Client: A tryptophan stands out in the site on this target, a DUF2917 family protein from Collimonas. What surrounds it?

The target sequence is MTPTYRGKTMKSENISHLLTRAHTHDVVYLAEDQTISIQKALKQGERIKCLSGLLWITAENFKGDIFLNENKDVEMHGAKHIVITALKPSSFTYEQATV

The starting nanobody is QVQLVESGGGLVQAGDSLRLSCAASGLTSSIDIMGWFRQAPGREREFVASIKTDGTPNYGTDSVKGRFAISRDNAKNTMYLQMNSLKPEDTAVYYCAALVSSSSGGGQIYWGQGTQVTVSS

Predicted complex (target, then binder):
């Protein structure tokens, strides 16, 4: 299964690049076991909202793992090397954190 | 190409200890994080513990904290789970997982075949 962004099937490498530059509300779809790694986090932080499925989220400089079920979100500030992994077929949004 | 092999499972009595091992091979890059999940019959996979490259652990529910200890030998690409004071409710197939990602944003989680842990009362 290949990740999907803005209705187009894309490799996860391409999606992670778009997420860091576009700051969009578009939905990313991940098949089970698919992973996106984001090396350059957003300057003001990011908000990740799980719309469906189950996400395993880690960051290099964070102590805890984050597990997001459907309709849950997390804000991360100062995160490095964010890794988002779908433990089930999942969808999420990735956007700049609100103040 | 990446392969994870679990070992150390078995049948034990309540109160016993077991040490699980997970060895990774076939790597072309470093593993970002390794972890253990478990699955009992008829239940969803449950997070048990994870460990980052720098050795920072994370544990699942309160029932696991204080009884289980995760550790990692990066030179051997091997992770361990020391399970103490085992209870019948710990009975499950334990799966090793490894997150391998690249700086370009691609990546994959890899799973082992699982090792059975059975704790009799």
């Amino acid at each position: 299964m290949t990740p999907t962004y803005r209705g187009k099937t894309m490799k996860s490498e391409n999606i992670s690049h778009l997420l860091t530059r576009a700051h969009t509300h578009d939905v990313v779809y991940l098949a089970e076991d698919q992973t996106i790694s984001i090396q350059k986090a957003l300057k003001q932080g990011e908000r990740i909202k799980c719309l469906s499925g189950l996400l395993w989220i880690t960051a290099e400089n964070f102590k805890g793992d984050i597990f997001l079920n459907e309709n849950k979100d997390v804000e991360m500030h100062g995160a490095k090397h964010i890794v988002i992994t779908a433990l089930k077929p999942s969808s999420f949004t990735y956007e700049q954190a609100t103040v | 190409q990446v392969q994870l092999v679990e070992s150390g499972g078995g049948l034990v009595q309540a109160g016993d200890s077991l040490r699980l091992s997970c060895a990774a091979s076939g790597l072309t890059s470093s593993i970002d994080i390794m972890g253990w999940f478990r699955q009992a019959p008829g239940r969803e996979r449950e997070f048990v513990a994870s460990i980052k490259t720098d050795g920072t652990p994370n544990y699942g529910t309160d029932s696991v904290k204080g009884r289980f200890a995760i550790s990692r030998d990066n030179a051997k690409n091997t992770m361990y789970l020391q399970m103490n004071s085992l209870k019948p409710e710990d009975t499950a197939v334990y799966y090793c997982a490894a997150l391998v990602s690249s700086s370009s944003g691609g990546g994959q989680i890899y799973w082992g075949q699982g090792t059975q842990v059975t704790v009799s009362s």

Consultant: That is target W56, on a strand, with D65 and F67 nearby. The binder meets it with I33, F37, L99 and I109, numbered sequentially along the chain and not by an antibody scheme. All structures and binding effects here are predicted by computation, not measured.

Client: Round one makes two mutations in the binder's CDR3, S to G at position 104 and I to A at position 109. What happens?

Consultant: Predicted affinity falls, so the starting design remains the current lead. Binder I109 lies against target D33, W56 and T85, whereas alanine no longer reaches W56. Position 104 also loosens its contact with target E13. Either loss could be responsible.

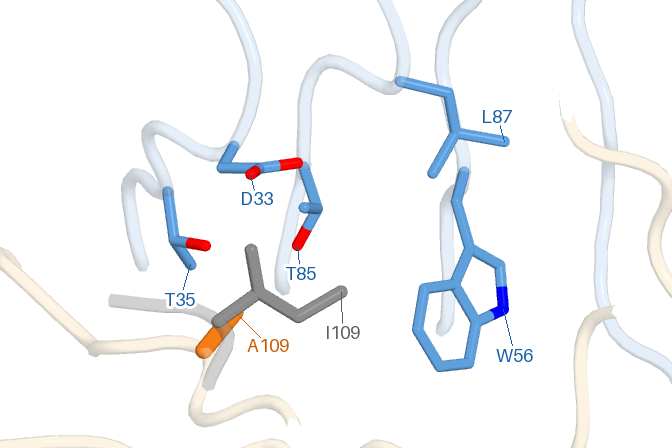
I to A at position 109 near target D33, W56 and T85, with the old side chain gray, the new one orange and target residues blue. Only one of the repeated predictions is pictured each time, with dashes for its possible hydrogen bonds; the text follows the consensus of the predictions, so the two can differ.

Client: What about L to V at position 99, also in CDR3?

Consultant: It outperforms the start in silico and becomes the current lead. Leucine touches target W56 and T85, while valine keeps only W56. Elsewhere, binder I33 and N58 gain contacts with target D65, and binder S101 with target V83. The shorter side chain may let its neighbors settle closer.

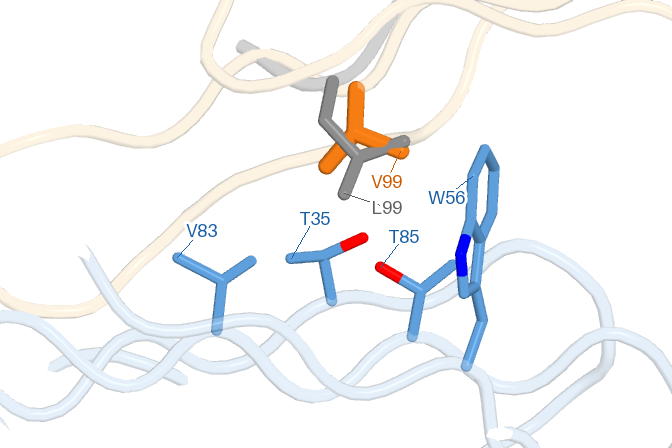
L to V at position 99, with target W56, V83 and T85.

Client: And N to G at position 58 in CDR2, with S to N at position 101 in CDR3?

Consultant: This is a poorer predicted binder than the current lead. Glycine cannot make the side-chain hydrogen bond from binder N58 to target D65. Asparagine at 101 loses serine's hydrogen bond to target H81 and its contact with V83. The two costs cannot be separated.

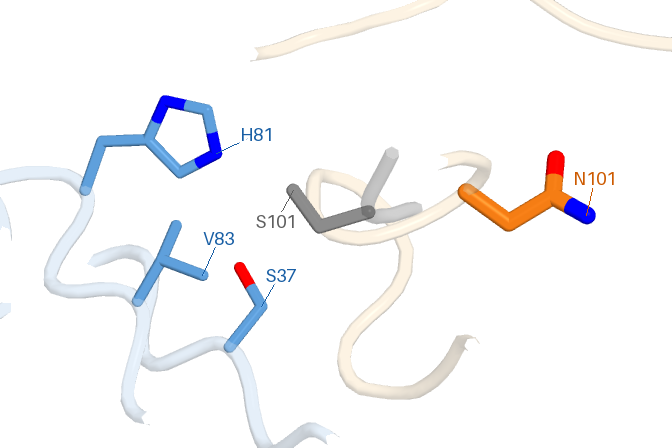
S to N at position 101, with target H81 and V83.

Client: How does S to H at position 50, in CDR2, fare?

Consultant: It underperforms in silico. Histidine keeps serine's hydrogen bond to target D65 and adds contact with W56. However, binder I33 loses target D65, and binder K52 and S101 lose hydrogen bonds to target F62 and H81, respectively. The ring may be disturbing its surroundings.

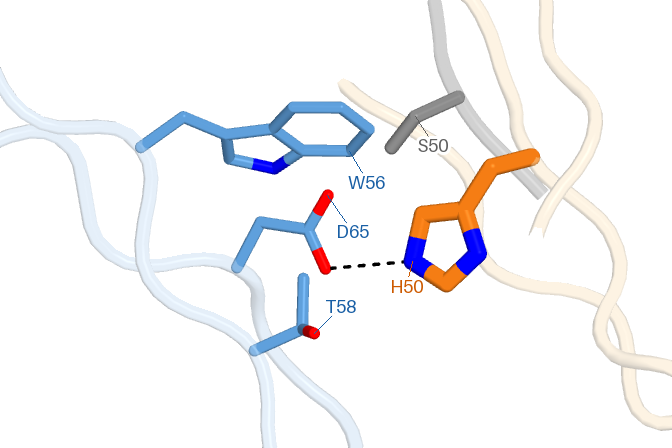
S to H at position 50, with target W56, T58 and D65.

Client: And S to G at position 50?

Consultant: Predicted affinity falls sharply. The hydrogen bond to target D65 disappears, and glycine makes no lasting contact in its place. Histidine keeps that bond and costs less, which suggests the aspartate needs a partner here.

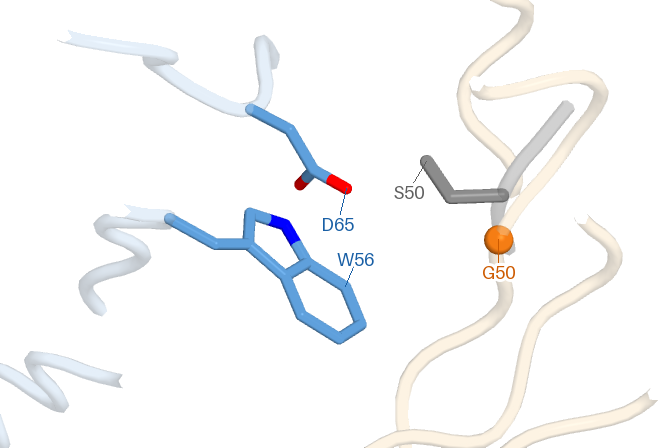
S to G at position 50, with target W56 and D65.

Client: What does S to V at position 50 do?

Consultant: The design is predicted to bind much more weakly. Valine rests against target W56 but has no donor for D65. Extra nonpolar contact apparently cannot make up for that missing hydrogen bond, so serine stays.

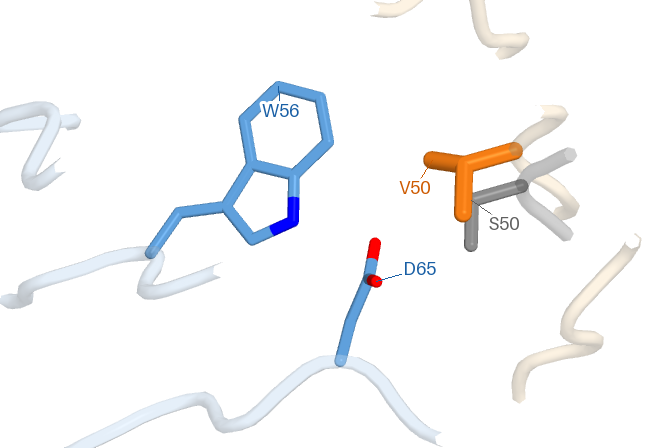
S to V at position 50, with target W56 and D65.

Client: How about G to A at position 106, in CDR3?

Consultant: Predicted affinity is essentially unchanged, and the current lead stands. Glycine only grazes target S12, E13, T35 and S37, and alanine does much the same, without S37. This position seems peripheral enough to tolerate a methyl group.

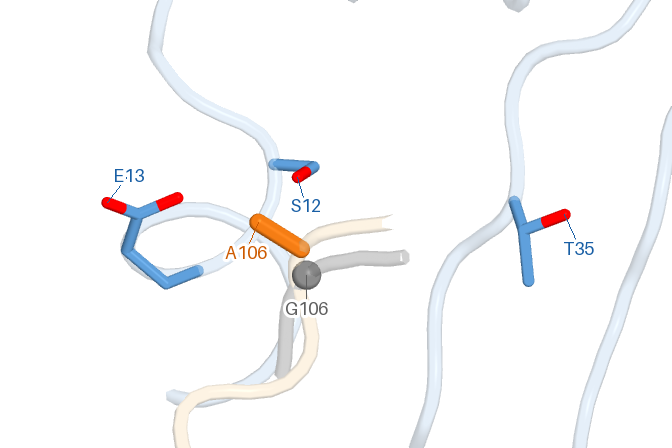
G to A at position 106, with target S12, E13 and T35.

Client: The next round pairs I to R at position 33, in CDR1, with G to S at position 106. What is the result?

Consultant: Predicted affinity rises, and both mutations enter the current lead. Isoleucine simply lies against target W56, T58 and D65. Arginine keeps T58, forms a salt bridge with D65, and hydrogen bonds to the backbone of target A59, F62, K63 and G64. Binder K52 moves its bonding from A59 and F62 to the target's E60 backbone.

Arginine's positive, donor-rich tip suits a loop offering backbone oxygens and a carboxylate. Since binder S106 only brushes target S37, arginine is the likelier contributor, though this round does not isolate it.

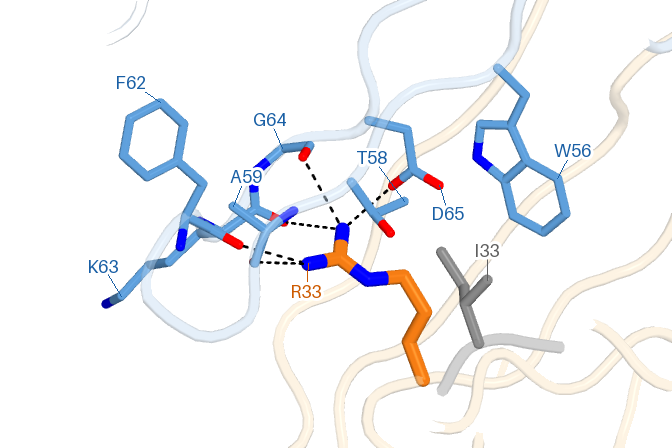
I to R at position 33, with target T58, A59, F62, K63, G64 and D65.

Client: What about D to A at position 32 in CDR1, with G to N at position 105 in CDR3?

Consultant: That is a much poorer predicted binder. The backbone of binder G105 hydrogen bonds to target S37 and Q39, whereas asparagine merely leans on Q39. Alanine at 32 gives up only faint contacts with target A59 and E60. Binder N58 also loses its bond to target D65. I suspect position 105, but both mutations could contribute.

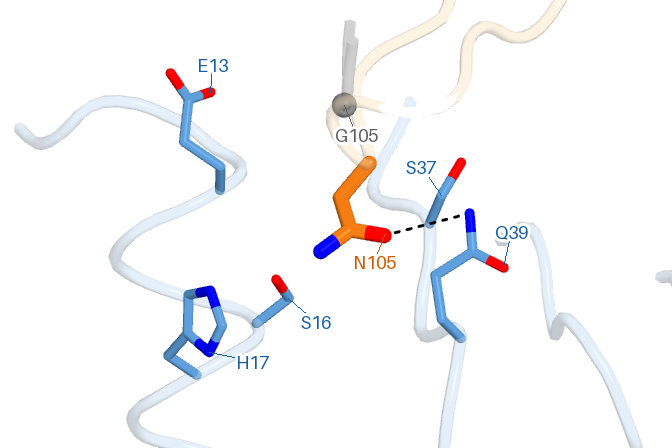
G to N at position 105 near target S37 and Q39, with the old binder laid onto the new pose.

Client: And S to A at position 50, together with S to A at position 102 in CDR3?

Consultant: Predicted affinity is far lower. Alanine at 50 trades the hydrogen bond to target D65 for contact with W56, and position 102 loses a light touch on target H81. The binder shifts, and its R33 lets go of the backbone of target A59, F62 and K63. This fits the earlier losses of the donor at 50, although 102 may share the blame.

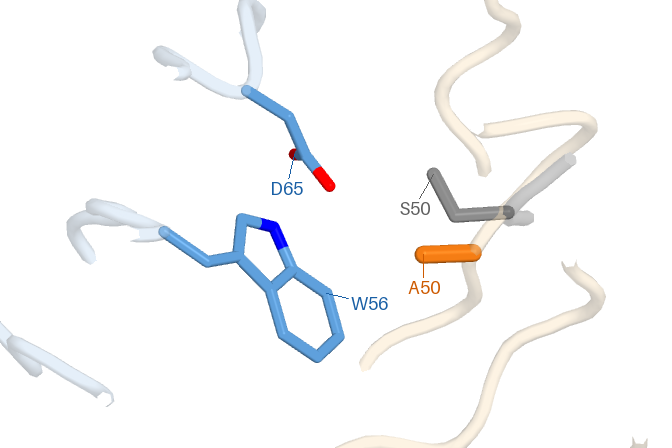
S to A at position 50, with target W56 and D65.

Client: How do D to Y at position 32 and N to T at position 58 fare together?

Consultant: They underperform by a wide margin in silico. Tyrosine reaches further than aspartate, hydrogen bonding to target T58 and the H81 backbone and touching V83. But threonine loses asparagine's bonds to target D65 and the K63 backbone, and binder R33 loses its bonds to target A59, F62 and K63. The new contacts seem not to repay the damage at that loop.

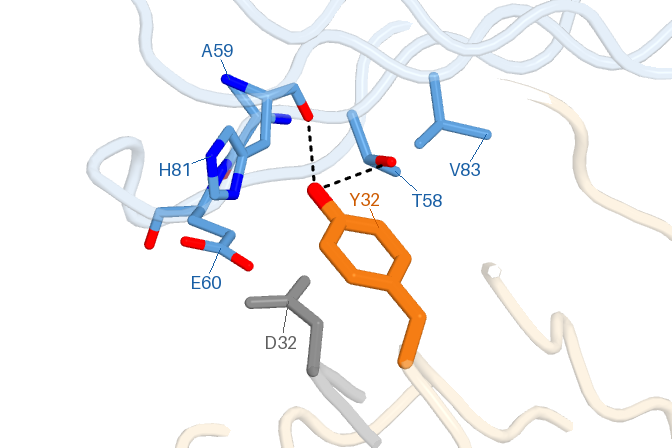
D to Y at position 32, with target T58, H81 and V83.

Client: What comes of S to R at position 50 with S to T at position 101?

Consultant: Predicted affinity holds about level, so neither is carried forward. Arginine replaces serine's hydrogen bond to target D65 with a salt bridge, touches W56 and bonds to the K63 backbone. Threonine at 101, like serine, hardly engages. The pose moves and binder R33 loses backbone bonds to the target loop, so gains and losses may cancel. Position 50 can apparently hold a large residue that still partners D65.

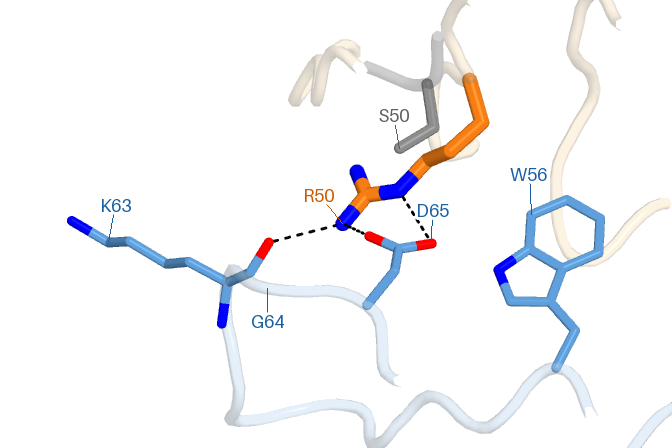
S to R at position 50, with target W56, K63 and D65.

Client: And G to D at position 105?

Consultant: Predicted affinity falls steeply. Glycine's backbone bonds to target S37 and Q39 vanish, leaving aspartate just skimming target S12, and binder S103 loses its bond to Q39 too. Asparagine also loses glycine's bonds, so this stretch may need glycine's small size or flexibility to lie against the target.

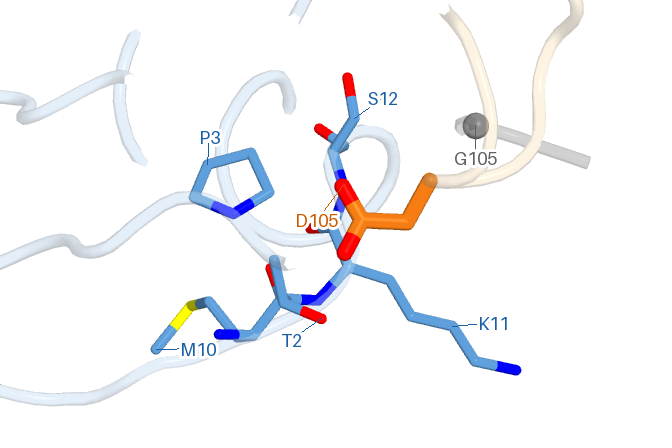
G to D at position 105 near target K11 and S12, with the old binder laid onto the new pose.

Client: What about V to T at position 99 with I to A at position 109?

Consultant: The pair is predicted to bind more weakly. Threonine keeps valine's contacts with target W56 and V83, but brings a hydroxyl to a nonpolar patch. Alanine retains target T85 and gains a backbone bond to T35, yet loses isoleucine's contacts with W56 and V83. Both variants with alanine here underperform in silico, though each carries another mutation.

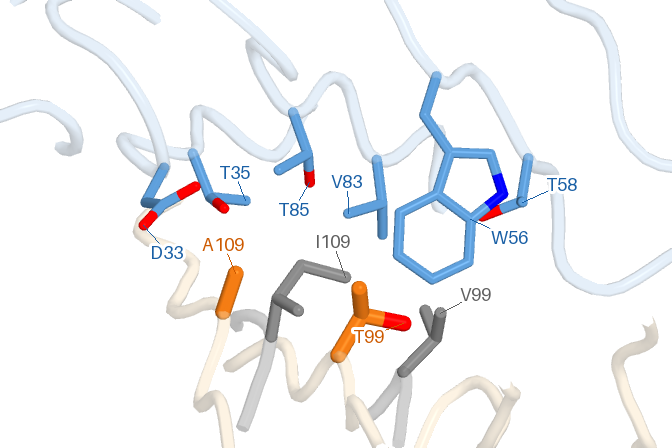
V to T at position 99 and I to A at position 109, with target T35, W56, V83 and T85.

Client: How about D to N at position 32 with S to L at position 106?

Consultant: Predicted affinity is lower than the current lead's. Asparagine's contacts remain faint, now with target T58, H81 and V83, while leucine reaches target P3 instead of S37. The binder repositions, and its R33 again loses bonds to target A59, F62 and K63. That may be the cost, but which mutation causes it is unclear.

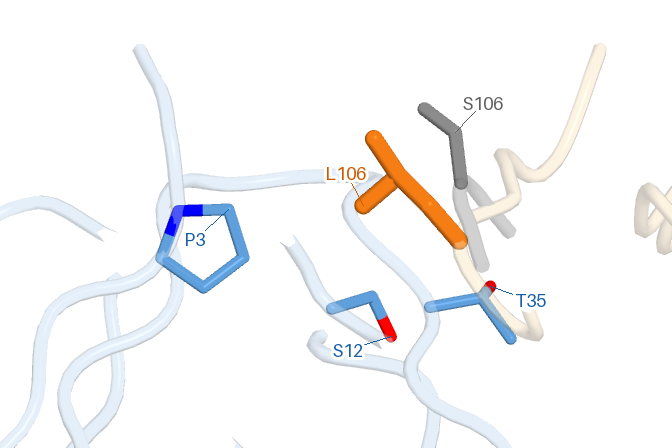
S to L at position 106 near target P3, with the old binder laid onto the new pose.

Client: What does S to Y at position 101 do?

Consultant: It is a better predicted binder and becomes the current lead. Serine by now only brushes target E60, H81 and V83. Tyrosine lies against E60 and H81 and hydrogen bonds to the backbone of both. Its long, rigid side chain probably spans a gap that serine cannot, outweighing the bonds that binder S103 and G105 lose to target Q39 and S37.

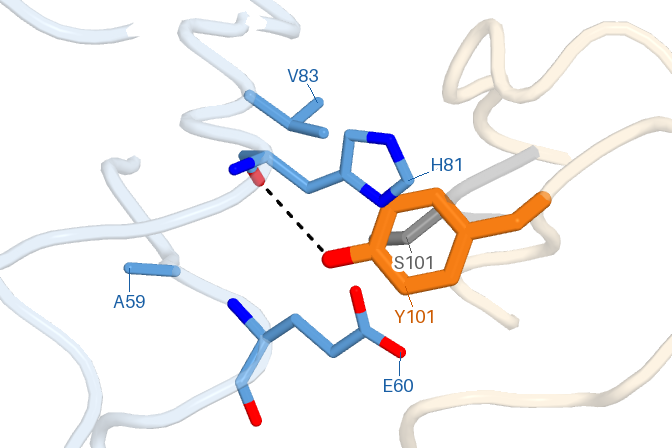
S to Y at position 101, with target E60, H81 and V83.

Client: And Y to Q at position 101?

Consultant: Predicted affinity drops heavily, so tyrosine stays. Glutamine abandons target E60 and H81 and bonds to T35 instead. The pose changes, and binder R33 loses its bonds to target A59, F62 and G64. Hydrogen bonding alone seems insufficient here, and the ring's shape and reach probably matter.

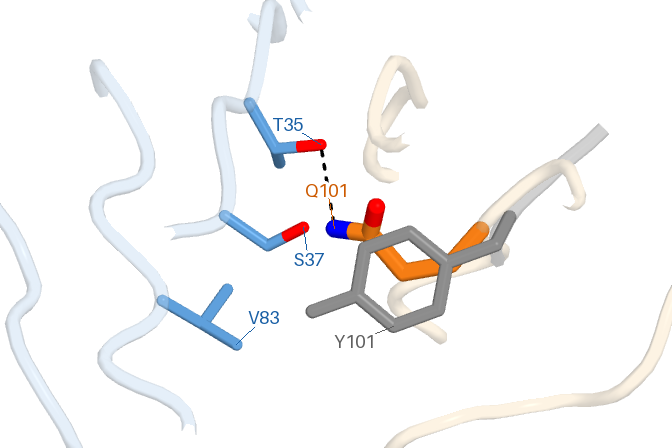
Y to Q at position 101 near target T35 and V83, with the old binder laid onto the new pose.

Client: What about D to E at position 32?

Consultant: Predicted affinity stays about the same, and the mutation is not kept. The longer glutamate makes firmer contact with target E60, though both are acidic. Meanwhile binder Y101 loses its bond to the E60 backbone, and binder D54 its salt bridge with target K63. Any gain appears to be offset.

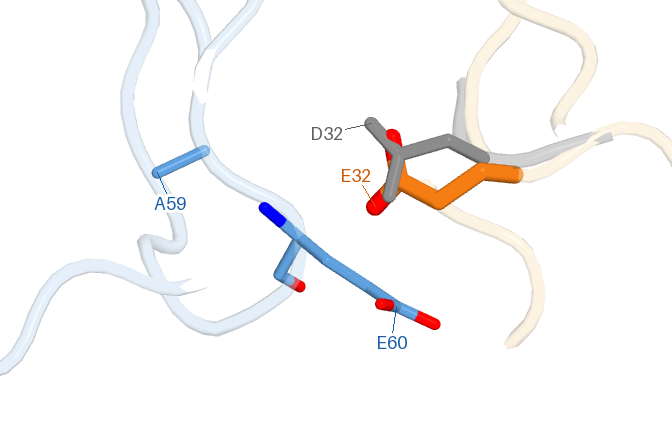
D to E at position 32, with target A59 and E60.

Client: And R to E at position 33?

Consultant: It underperforms severely in silico, and no reliable bound arrangement emerges, so its contacts cannot be described. Arginine pairs with target D65 and donates to the backbone of A59, F62 and G64. Glutamate cannot donate those bonds and would be expected to repel D65.

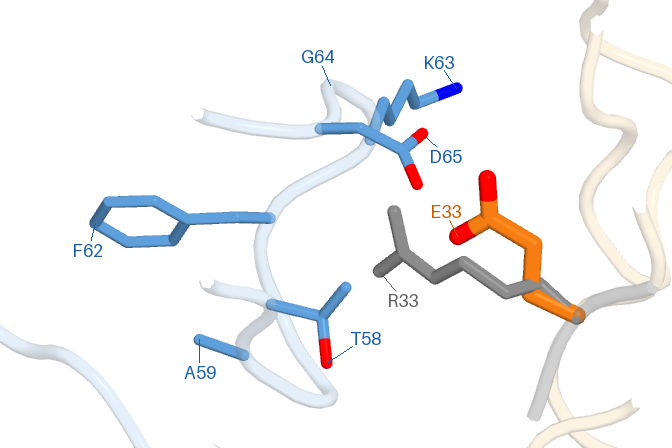
R to E at position 33 near target A59, F62, G64 and D65, with the variant laid onto the earlier design's pose.

Client: Which design is best overall?

Consultant: The current lead, with I to R at position 33, L to V at position 99, S to Y at position 101 and G to S at position 106. It is predicted to bind far more tightly than the start, and its modelled interface is confident.

Its sequence is QVQLVESGGGLVQAGDSLRLSCAASGLTSSIDRMGWFRQAPGREREFVASIKTDGTPNYGTDSVKGRFAISRDNAKNTMYLQMNSLKPEDTAVYYCAAVVYSSSGSGQIYWGQGTQVTVSS

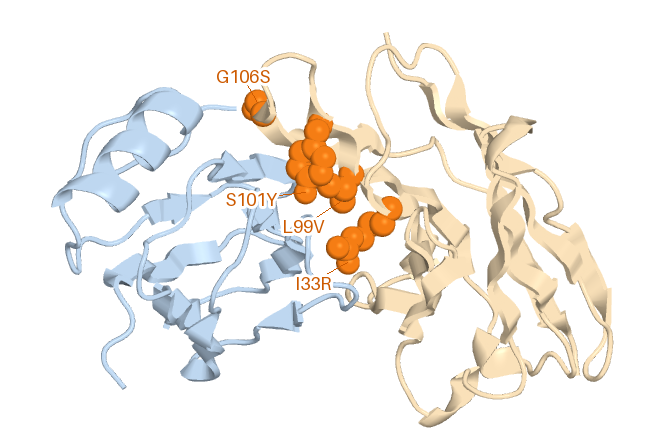
The whole final complex, with the target pale blue, the binder pale orange and side chains that differ from the start as orange spheres.

Client: So what does this target want from a binder?

Consultant: The predictions favor nonpolar cover for target W56, supplied by binder F37, A97, V99, I109 and W111, with valine preferred to leucine at 99. For target D65 and its loop they favor hydrogen bond donors: arginine at binder position 33, serine at 50 and probably asparagine at 58. They also favor tyrosine at 101, reaching target E60 and H81, and glycine at 105.

Binder F47 covers target F67, while binder E44 and R45 form salt bridges with target K88 and with E32 and D33, respectively, though no round varies these.

The predictions argue against an acid at binder position 33, a residue unable to donate at 50, glutamine at 101, aspartate at 105 and, less certainly, alanine at 109. They also caution against adding contacts that come at the expense of the bonds to the target's D65 loop.